# Editing a minibinder against a Propioniciclava NAD(P)-binding protein

The target is an NAD(P)-binding domain-containing protein from Propioniciclava, and the sequence used here may be a single domain of it. The site centres on an exposed strand at the start of the chain, with a loop following it and a helix on either side.

Target sequence: MFEALSPRGDMAGKVEGVFDQVLTLAREHGTRLGILGGASSLLVSPDGPRLIDADPVPDEVRPEADLGIHKLEVLKAAGDDLDWFYLSPPADFGAWVPSTETGEYRTSDDVLLRSPDGSSQISAADLALAVLDEIEQPRHHRRRFHVAH

Starting binder, 71 residues: RREERRRAAEFLARVFENAAEASAFVTAPYLLAGRPFIVVGPLPRDPVSDEEFERDSREQLARLRRQLDAQ

Co-folded model of the target and the binder:
Amino acid sequence: MFEALSPRGDMAGKVEGVFDQVLTLAREHGTRLGILGGASSLLVSPDGPRLIDADPVPDEVRPEADLGIHKLEVLKAAGDDLDWFYLSPPADFGAWVPSTETGEYRTSDDVLLRSPDGSSQISAADLALAVLDEIEQPRHHRRRFHVAH
Amino acid sequence: RREERRRAAEFLARVFENAAEASAFVTAPYLLAGRPFIVVGPLPRDPVSDEEFERDSREQLARLRRQLDAQ
């Protein structure tokens, strides 16, 4: 099962309850749960700090960042009865990122990936590819990973 | 099998492109490499009332439970 809900726009304040119920159902059925998370808890370098501490978000996107961090904390506390993965998108991910499929992406565990120009991006098509690759060949169990171009 | 992966990839790409515009969510079952998987993703549509959202959410979560029970 893969949950990709965002608390933006009309969904603001509504998705936390859905996450809780999806998590409960995954536990009850022993189903692997994948979550599209946030970039805010990624480390800017191996020694930190977190992206949200180094580059605070505007007030209007803070609830999304906080929910992404909260979901990761909940999953880390879930214990051994749930198999899960949490995929952090790049820092500059959103509707403004081109949808071109390249078929390639880089992977990190906890450290934010940047291109030489300082950008942190992926296309929606290559992010989808990364999710399907993880479902077909599970490489991450009860941990976060991160992908970018 | 390859066709089903391609349809799943296209759906996920649309989910990621539309995450900020969604006012509902859908549960979409797929078969990937002989493994069932379910995507819970946003559905782009016109804004709905809180009452309508809650009703649709209960229906989608009930559908999700039925899909999981069938596995």

The binder has two helices and two strands. Its second strand pairs with the target's backbone at Phe2 and Ala4. Its first helix lies against the target helix running from Ala124 to Glu136, and its second follows the target from Lys14 to His29.

All structures and binding changes here are computed predictions, not laboratory observations. Each variant edits the best binder so far, called the parent, and is compared with it.

1. Changing glutamate 17 to lysine leaves the ranking about the same. In the binder's first helix, Glu17 hydrogen-bonds to the target's Ser99 and rests against Ala124. Lysine keeps the Ala124 contact but gives up the hydrogen bond, which suggests that neither this bond nor the negative charge matters much. The parent stays.

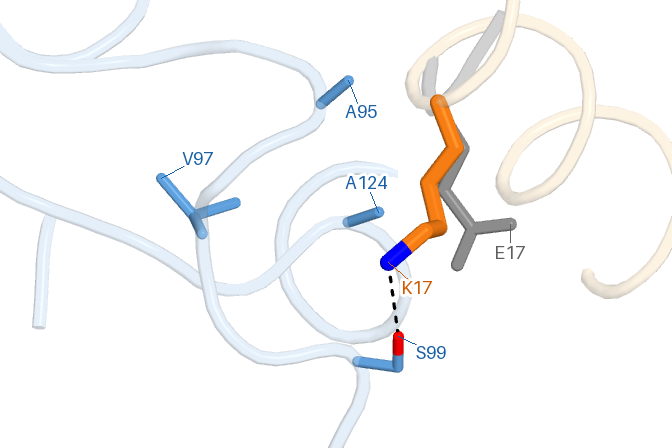
Glutamate 17 to lysine near the target's Ser99 and Ala124, with the old side chain gray, the new one orange and target residues blue. Here and below, any dashes link polar atoms that lie close in one sampled model; the description keeps to bonds found in a majority of the models.

2. With arginine 65 to asparagine, predicted binding is essentially unchanged. This residue of the second helix loses its salt bridge to the target's Glu28, stays against Leu25 and finds a hydrogen bond to His29. One polar interaction may simply stand in for the other. The edit is not kept.

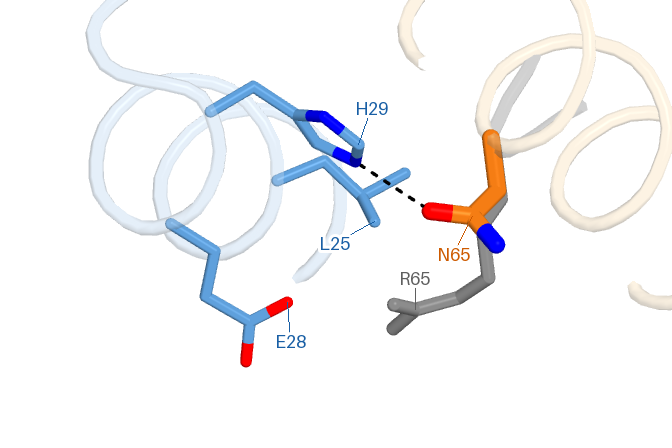
Arginine 65 to asparagine beside the target's Leu25, Glu28 and His29.

3. Alanine 13 to leucine and isoleucine 38 to leucine together rank level with the parent. In the first helix, the larger Leu13 reaches the target's Ala125 as well as Ala124. In the second strand, Leu38 keeps the backbone bond to the target's Phe2 and adds contact with Met1. However, the binder's Ala8, Phe16 and Glu17 each lose some packing, perhaps cancelling the gains. Neither edit carries forward.

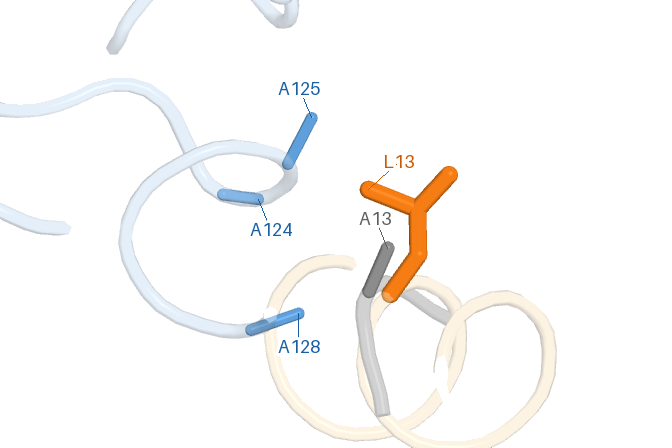
Alanine 13 to leucine with the target's Ala124, Ala125 and Ala128.

4. The variant with arginine 5 to tryptophan and valine 40 to lysine ranks worse and is dropped. The model cannot place it reliably, so only the old contacts offer clues. Arg5, in the first helix, forms salt bridges with the target's Asp133 and Glu136, which tryptophan cannot make. Val40, in the pairing strand, sits against the target's Met1, Glu3 and Leu5, a partly greasy spot that may suit a charge poorly. Either edit could be responsible.

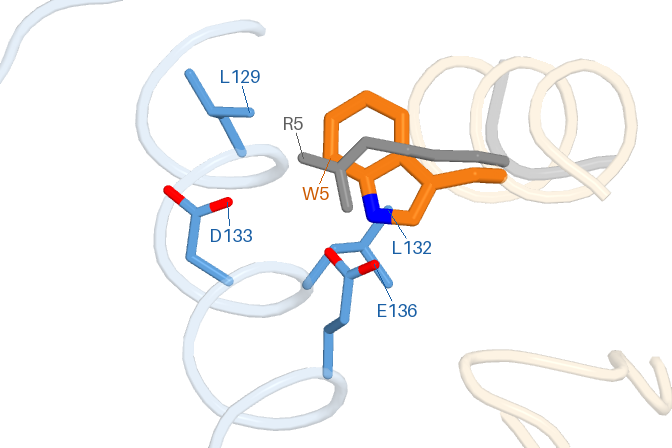
Arginine 5 to tryptophan with the target's Leu132, Asp133 and Glu136.

5. After alanine 8 to histidine and leucine 64 to methionine, the modelled interface deteriorates. Both helical positions keep their target partners, Leu132 for His8 and Met1 and Leu25 for Met64. The losses come elsewhere, as the binder's Phe16, Phe37 and Val40 slip away from the target's Ala124, Leu132 and Met1, respectively. The new side chains may disturb how the binder sits, though their effects cannot be separated. The parent stands.

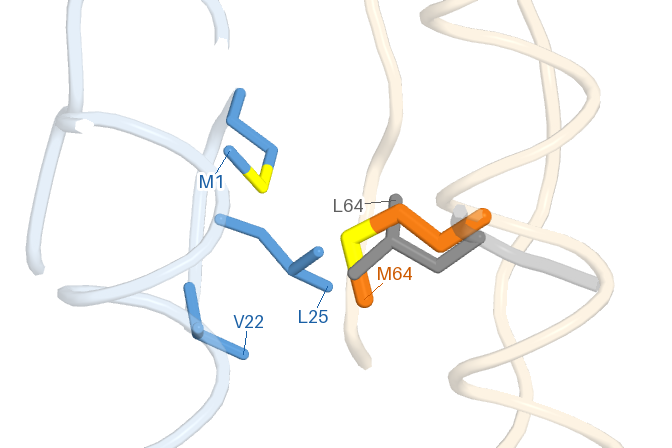
Leucine 64 to methionine among the target's Met1, Val22 and Leu25.

6. Phenylalanine 53 to glutamine makes no real difference to the ranking. The ring, on the second helix, lies against the target's Met11 and Lys14. Glutamine leaves Met11 but hydrogen-bonds to Lys14 and the backbone of Asp10. This patch offers both polar and nonpolar groups, which may be why it accepts either chemistry. Phe53 remains.

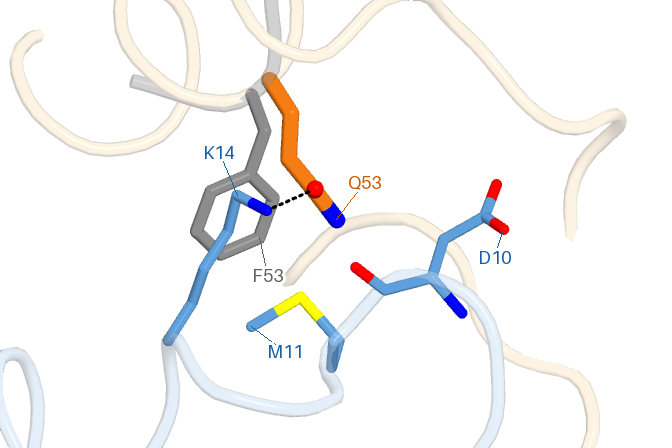
Phenylalanine 53 to glutamine facing the target's Asp10, Met11 and Lys14.

7. Predicted binding is stronger with alanine 24 to glycine. This position in the first strand only grazes the target's Met11, before and after. Around it, the binder's Ser23 gains a hydrogen bond to the target's Asp10 and Val40 reaches Val22, while the binder's Ala20 draws away from the target's Arg8. Glycine allows backbone shapes that alanine resists, so it may let the strand settle more comfortably against the target's loop. This variant becomes the parent.

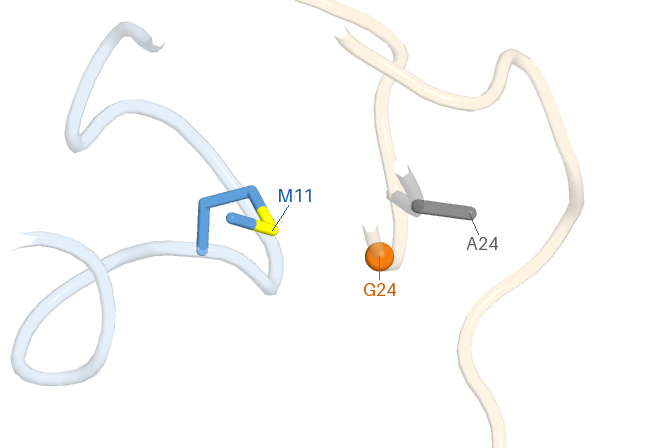
Alanine 24 to glycine next to the target's Met11.

8. Phenylalanine 53 to leucine ranks about the same as the new parent. Leucine keeps the target's Met11 and Lys14 and also touches Asp10. Backbone hydrogen bonds appear from the binder's Ala19 and Gly24 to the target's Ser6 and Asp10, while Ser23 and Val40 lose some packing. As with glutamine, the aromatic ring seems dispensable, but replacing it brings no advantage and the edit is set aside.

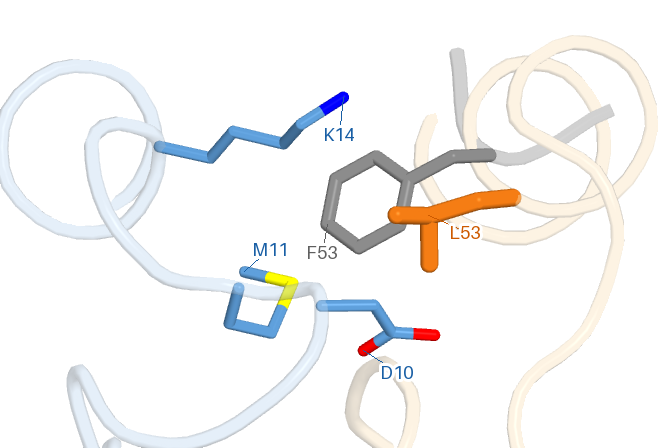
Phenylalanine 53 to leucine with the target's Asp10, Met11 and Lys14.

9. Combining alanine 20 to arginine with leucine 32 to phenylalanine weakens predicted binding. The binder's loop residue 20 now puts a positive charge close to the target's Arg8, where repulsion is plausible. Phe32, in the first strand, meets the same target residues as leucine did, Leu132, Ile135 and Glu136, so its extra bulk finds no new partner. Either change could carry the cost, and both are discarded.

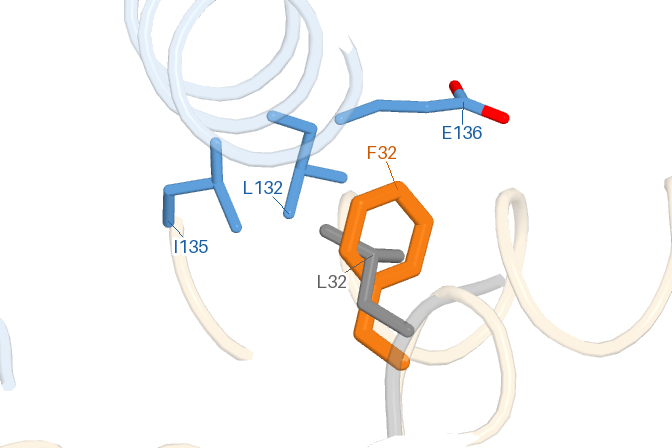
Leucine 32 to phenylalanine against the target's Leu132, Ile135 and Glu136.

10. Leucine 12 to arginine ranks worse. From the first helix, Leu12 fills a hydrophobic patch formed by the target's Phe2, Ala128, Val131 and Leu132. Arginine abandons it for Ala124 and Ala125, and the binder's Phe16 also loses touch with the target's Phe2 and Val131. The likely reason is that the patch offers nothing to compensate a buried charge, so the side chain turns away. Leucine stays.

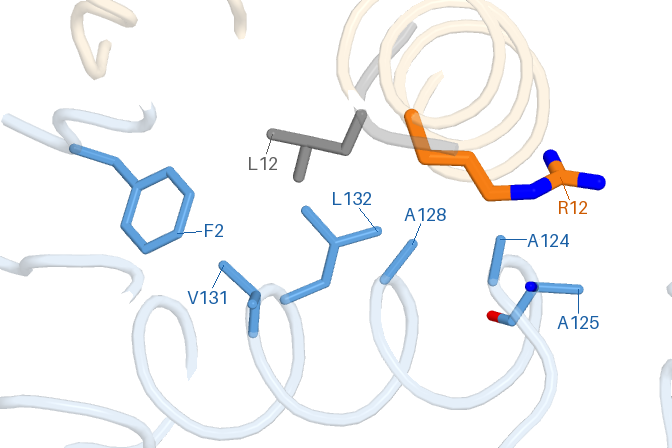
Leucine 12 to arginine amid the target's Phe2, Ala124, Ala125, Ala128, Val131 and Leu132.

11. With leucine 32 to valine and glycine 41 to alanine, the modelled interface improves. Val32 keeps the target's Ile135 and Glu136 but lets go of Leu132. Position 41, in the second strand, still only brushes the target's Leu5, and the binder's Glu21 newly meets the target's Gly9. These contacts do little to explain the gain. Valine generally suits strands and alanine is less flexible than glycine, so either might steady the fold. Both edits pass into the parent.

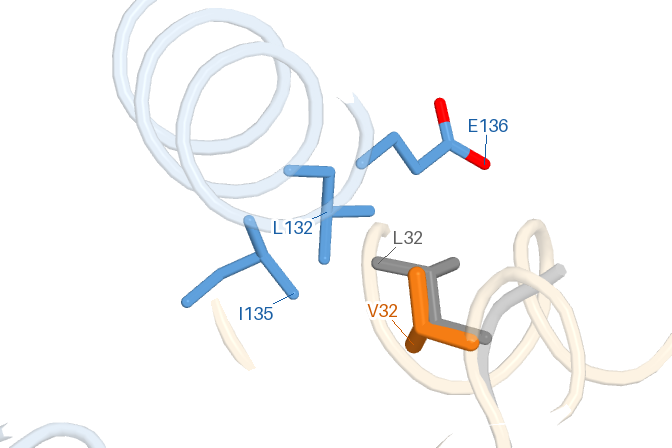
Leucine 32 to valine beside the target's Leu132, Ile135 and Glu136.

12. Valine 40 to isoleucine plus proline 42 to methionine gives weaker predicted binding. Ile40 preserves the strand pairing and its contacts with the target's Glu3 and Leu5, and extends to Met1 and Val22. Met42 touches Leu5 just as proline did. Added contact evidently does not ensure a better result. Crowding by isoleucine or the loss of proline's rigidity could be at fault, and the parent is retained.

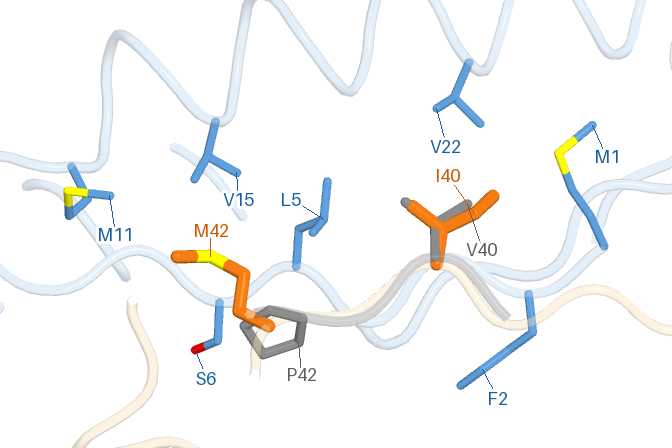
Valine 40 to isoleucine and proline 42 to methionine near the target's Met1, Phe2, Leu5 and Val22.

13. The pairing of tyrosine 30 to isoleucine with valine 48 to isoleucine ranks better. Position 30, in the first strand, has no lasting contact with the target in either form. Loop residue 48 goes from skimming the target's Asp10 to hydrogen-bonding with it through the binder's backbone. The binder's Phe37 also gains the target's Met1, though Arg5, Leu12 and Phe16 shed some packing. A better-seated loop may help, as may a strand-favoring isoleucine at 30. Both edits carry forward.

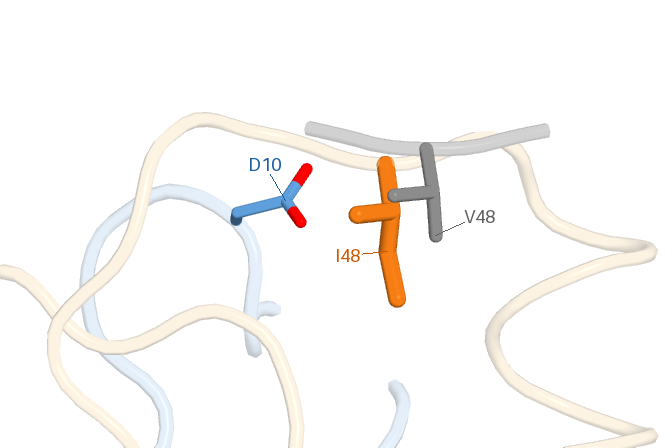
Valine 48 to isoleucine by the target's Asp10.

14. Arginine 1 to serine and phenylalanine 37 to leucine leave predicted binding much as it was. The binder's first residue makes no persistent target contact either way. In the second strand, Leu37 covers the same target residues as the ring, Met1, Phe2 and Ile135, suggesting that an aliphatic side chain can serve here. The parent does not change.

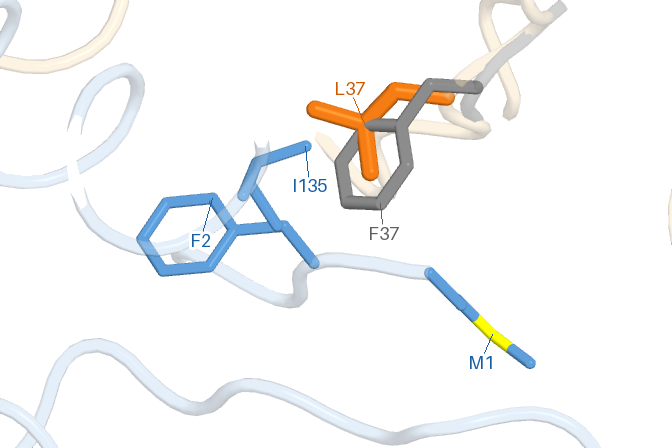
Phenylalanine 37 to leucine between the target's Met1, Phe2 and Ile135.

15. The modelled interface deteriorates with glutamate 17 to asparagine and valine 40 to leucine. The shorter Asn17 is left with only glancing contact at the target's Ala95 and Ala124. Leu40 holds the backbone pairing and the target's Glu3 but loses Leu5, as does the binder's Pro42. Leucine branches farther from the backbone than valine and may fit less well, although this variant cannot single it out. Both edits are dropped.

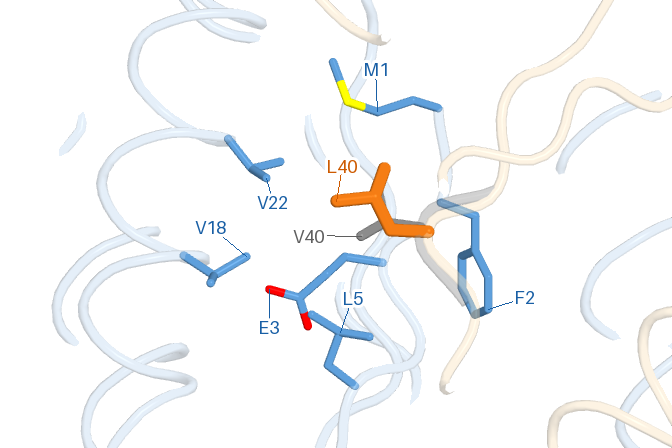
Valine 40 to leucine with the target's Phe2, Glu3 and Leu5.

16. Phenylalanine 37 to methionine with valine 40 to serine ranks far worse. Both edits fall in the pairing strand. Met37 keeps the target's Phe2 and Ile135 but loses Met1. Ser40 keeps its backbone bonds, yet both it and the binder's Pro42 part from the target's Leu5. Thinning the hydrophobic cover at both positions plausibly explains the large drop, which intact backbone pairing does not prevent. The parent stays.

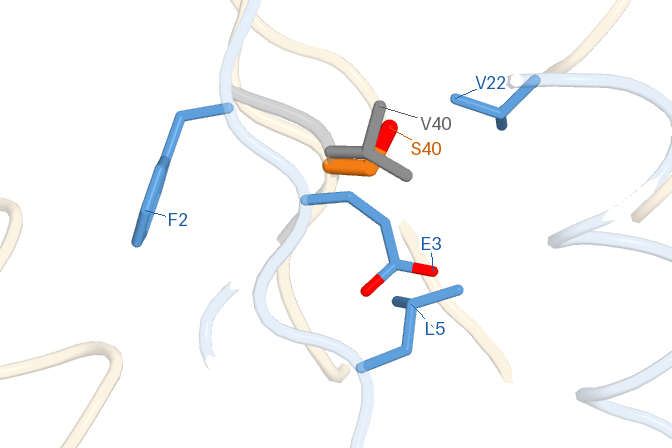
Valine 40 to serine near the target's Phe2, Glu3, Leu5 and Val22.

17. Glutamate 17 to asparagine, this time with alanine 19 to leucine, ranks on a par with the parent. Asn17 again sits loosely near the target's Ala124, while Leu19, also in the first helix, makes firmer contact with the target's Ser6. The binder's Ala22 gains a backbone bond to the target's Asp10 as Ile48 loses its own. The result points toward Leu40 as the trouble in variant 15, unless Leu19 is masking a cost of Asn17. Neither edit is kept.

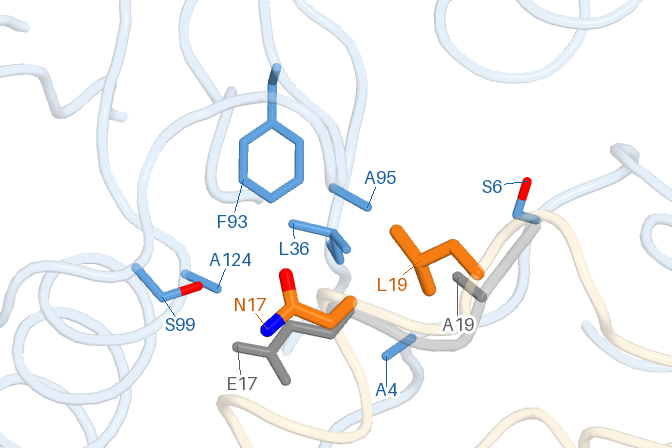
Alanine 19 to leucine and glutamate 17 to asparagine with the target's Ser6, Ala95, Ser99 and Ala124.

The best design is variant 13, which ranks far better than the start and has a confidently predicted interface. It carries alanine 24 to glycine, tyrosine 30 to isoleucine, leucine 32 to valine, glycine 41 to alanine and valine 48 to isoleucine.

Final binder: RREERRRAAEFLARVFENAAEASGFVTAPILVAGRPFIVVAPLPRDPISDEEFERDSREQLARLRRQLDAQ

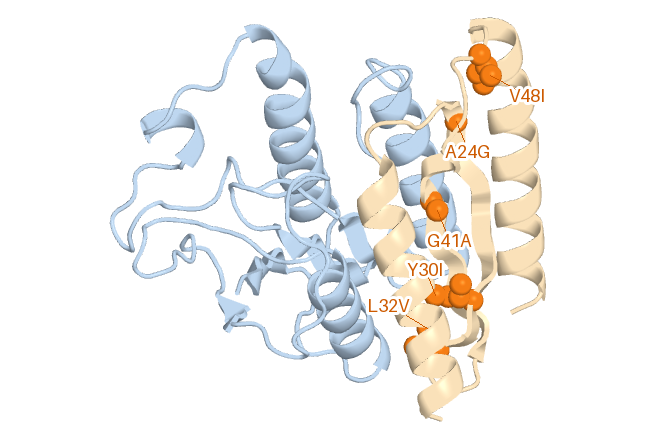
The final complex, with the target pale blue, the binder pale orange and side chains that differ from the start as orange spheres.

For this target, the predictions favor a strand paired with its Phe2 and Ala4 and surrounded by hydrophobic side chains. The binder's Leu12 and Phe16 cover the target's patch around Ala128 and Val131, and position 37 wants phenylalanine or leucine against Met1, Phe2 and Ile135. Valine is the safest choice at binder position 40, since every variant replacing it ranks worse, though always alongside another edit. The binder's Phe25, Leu64 and Leu68 extend the nonpolar cover over the target's Val18 and Leu25, while Arg5 and Asp50 supply salt bridges. These contacts persist, but none is tested alone.

The predicted gains come with glycine at binder position 24, Val32 together with Ala41, and Ile30 together with Ile48, perhaps more through backbone fit than added surface. Binder positions 17, 53 and 65 tolerate other chemistry. The predictions argue against a charge at position 12 and against thinning positions 37 and 40 together. More tentatively, they discourage added bulk at 8 or 32 and a positive charge beside the target's Arg8.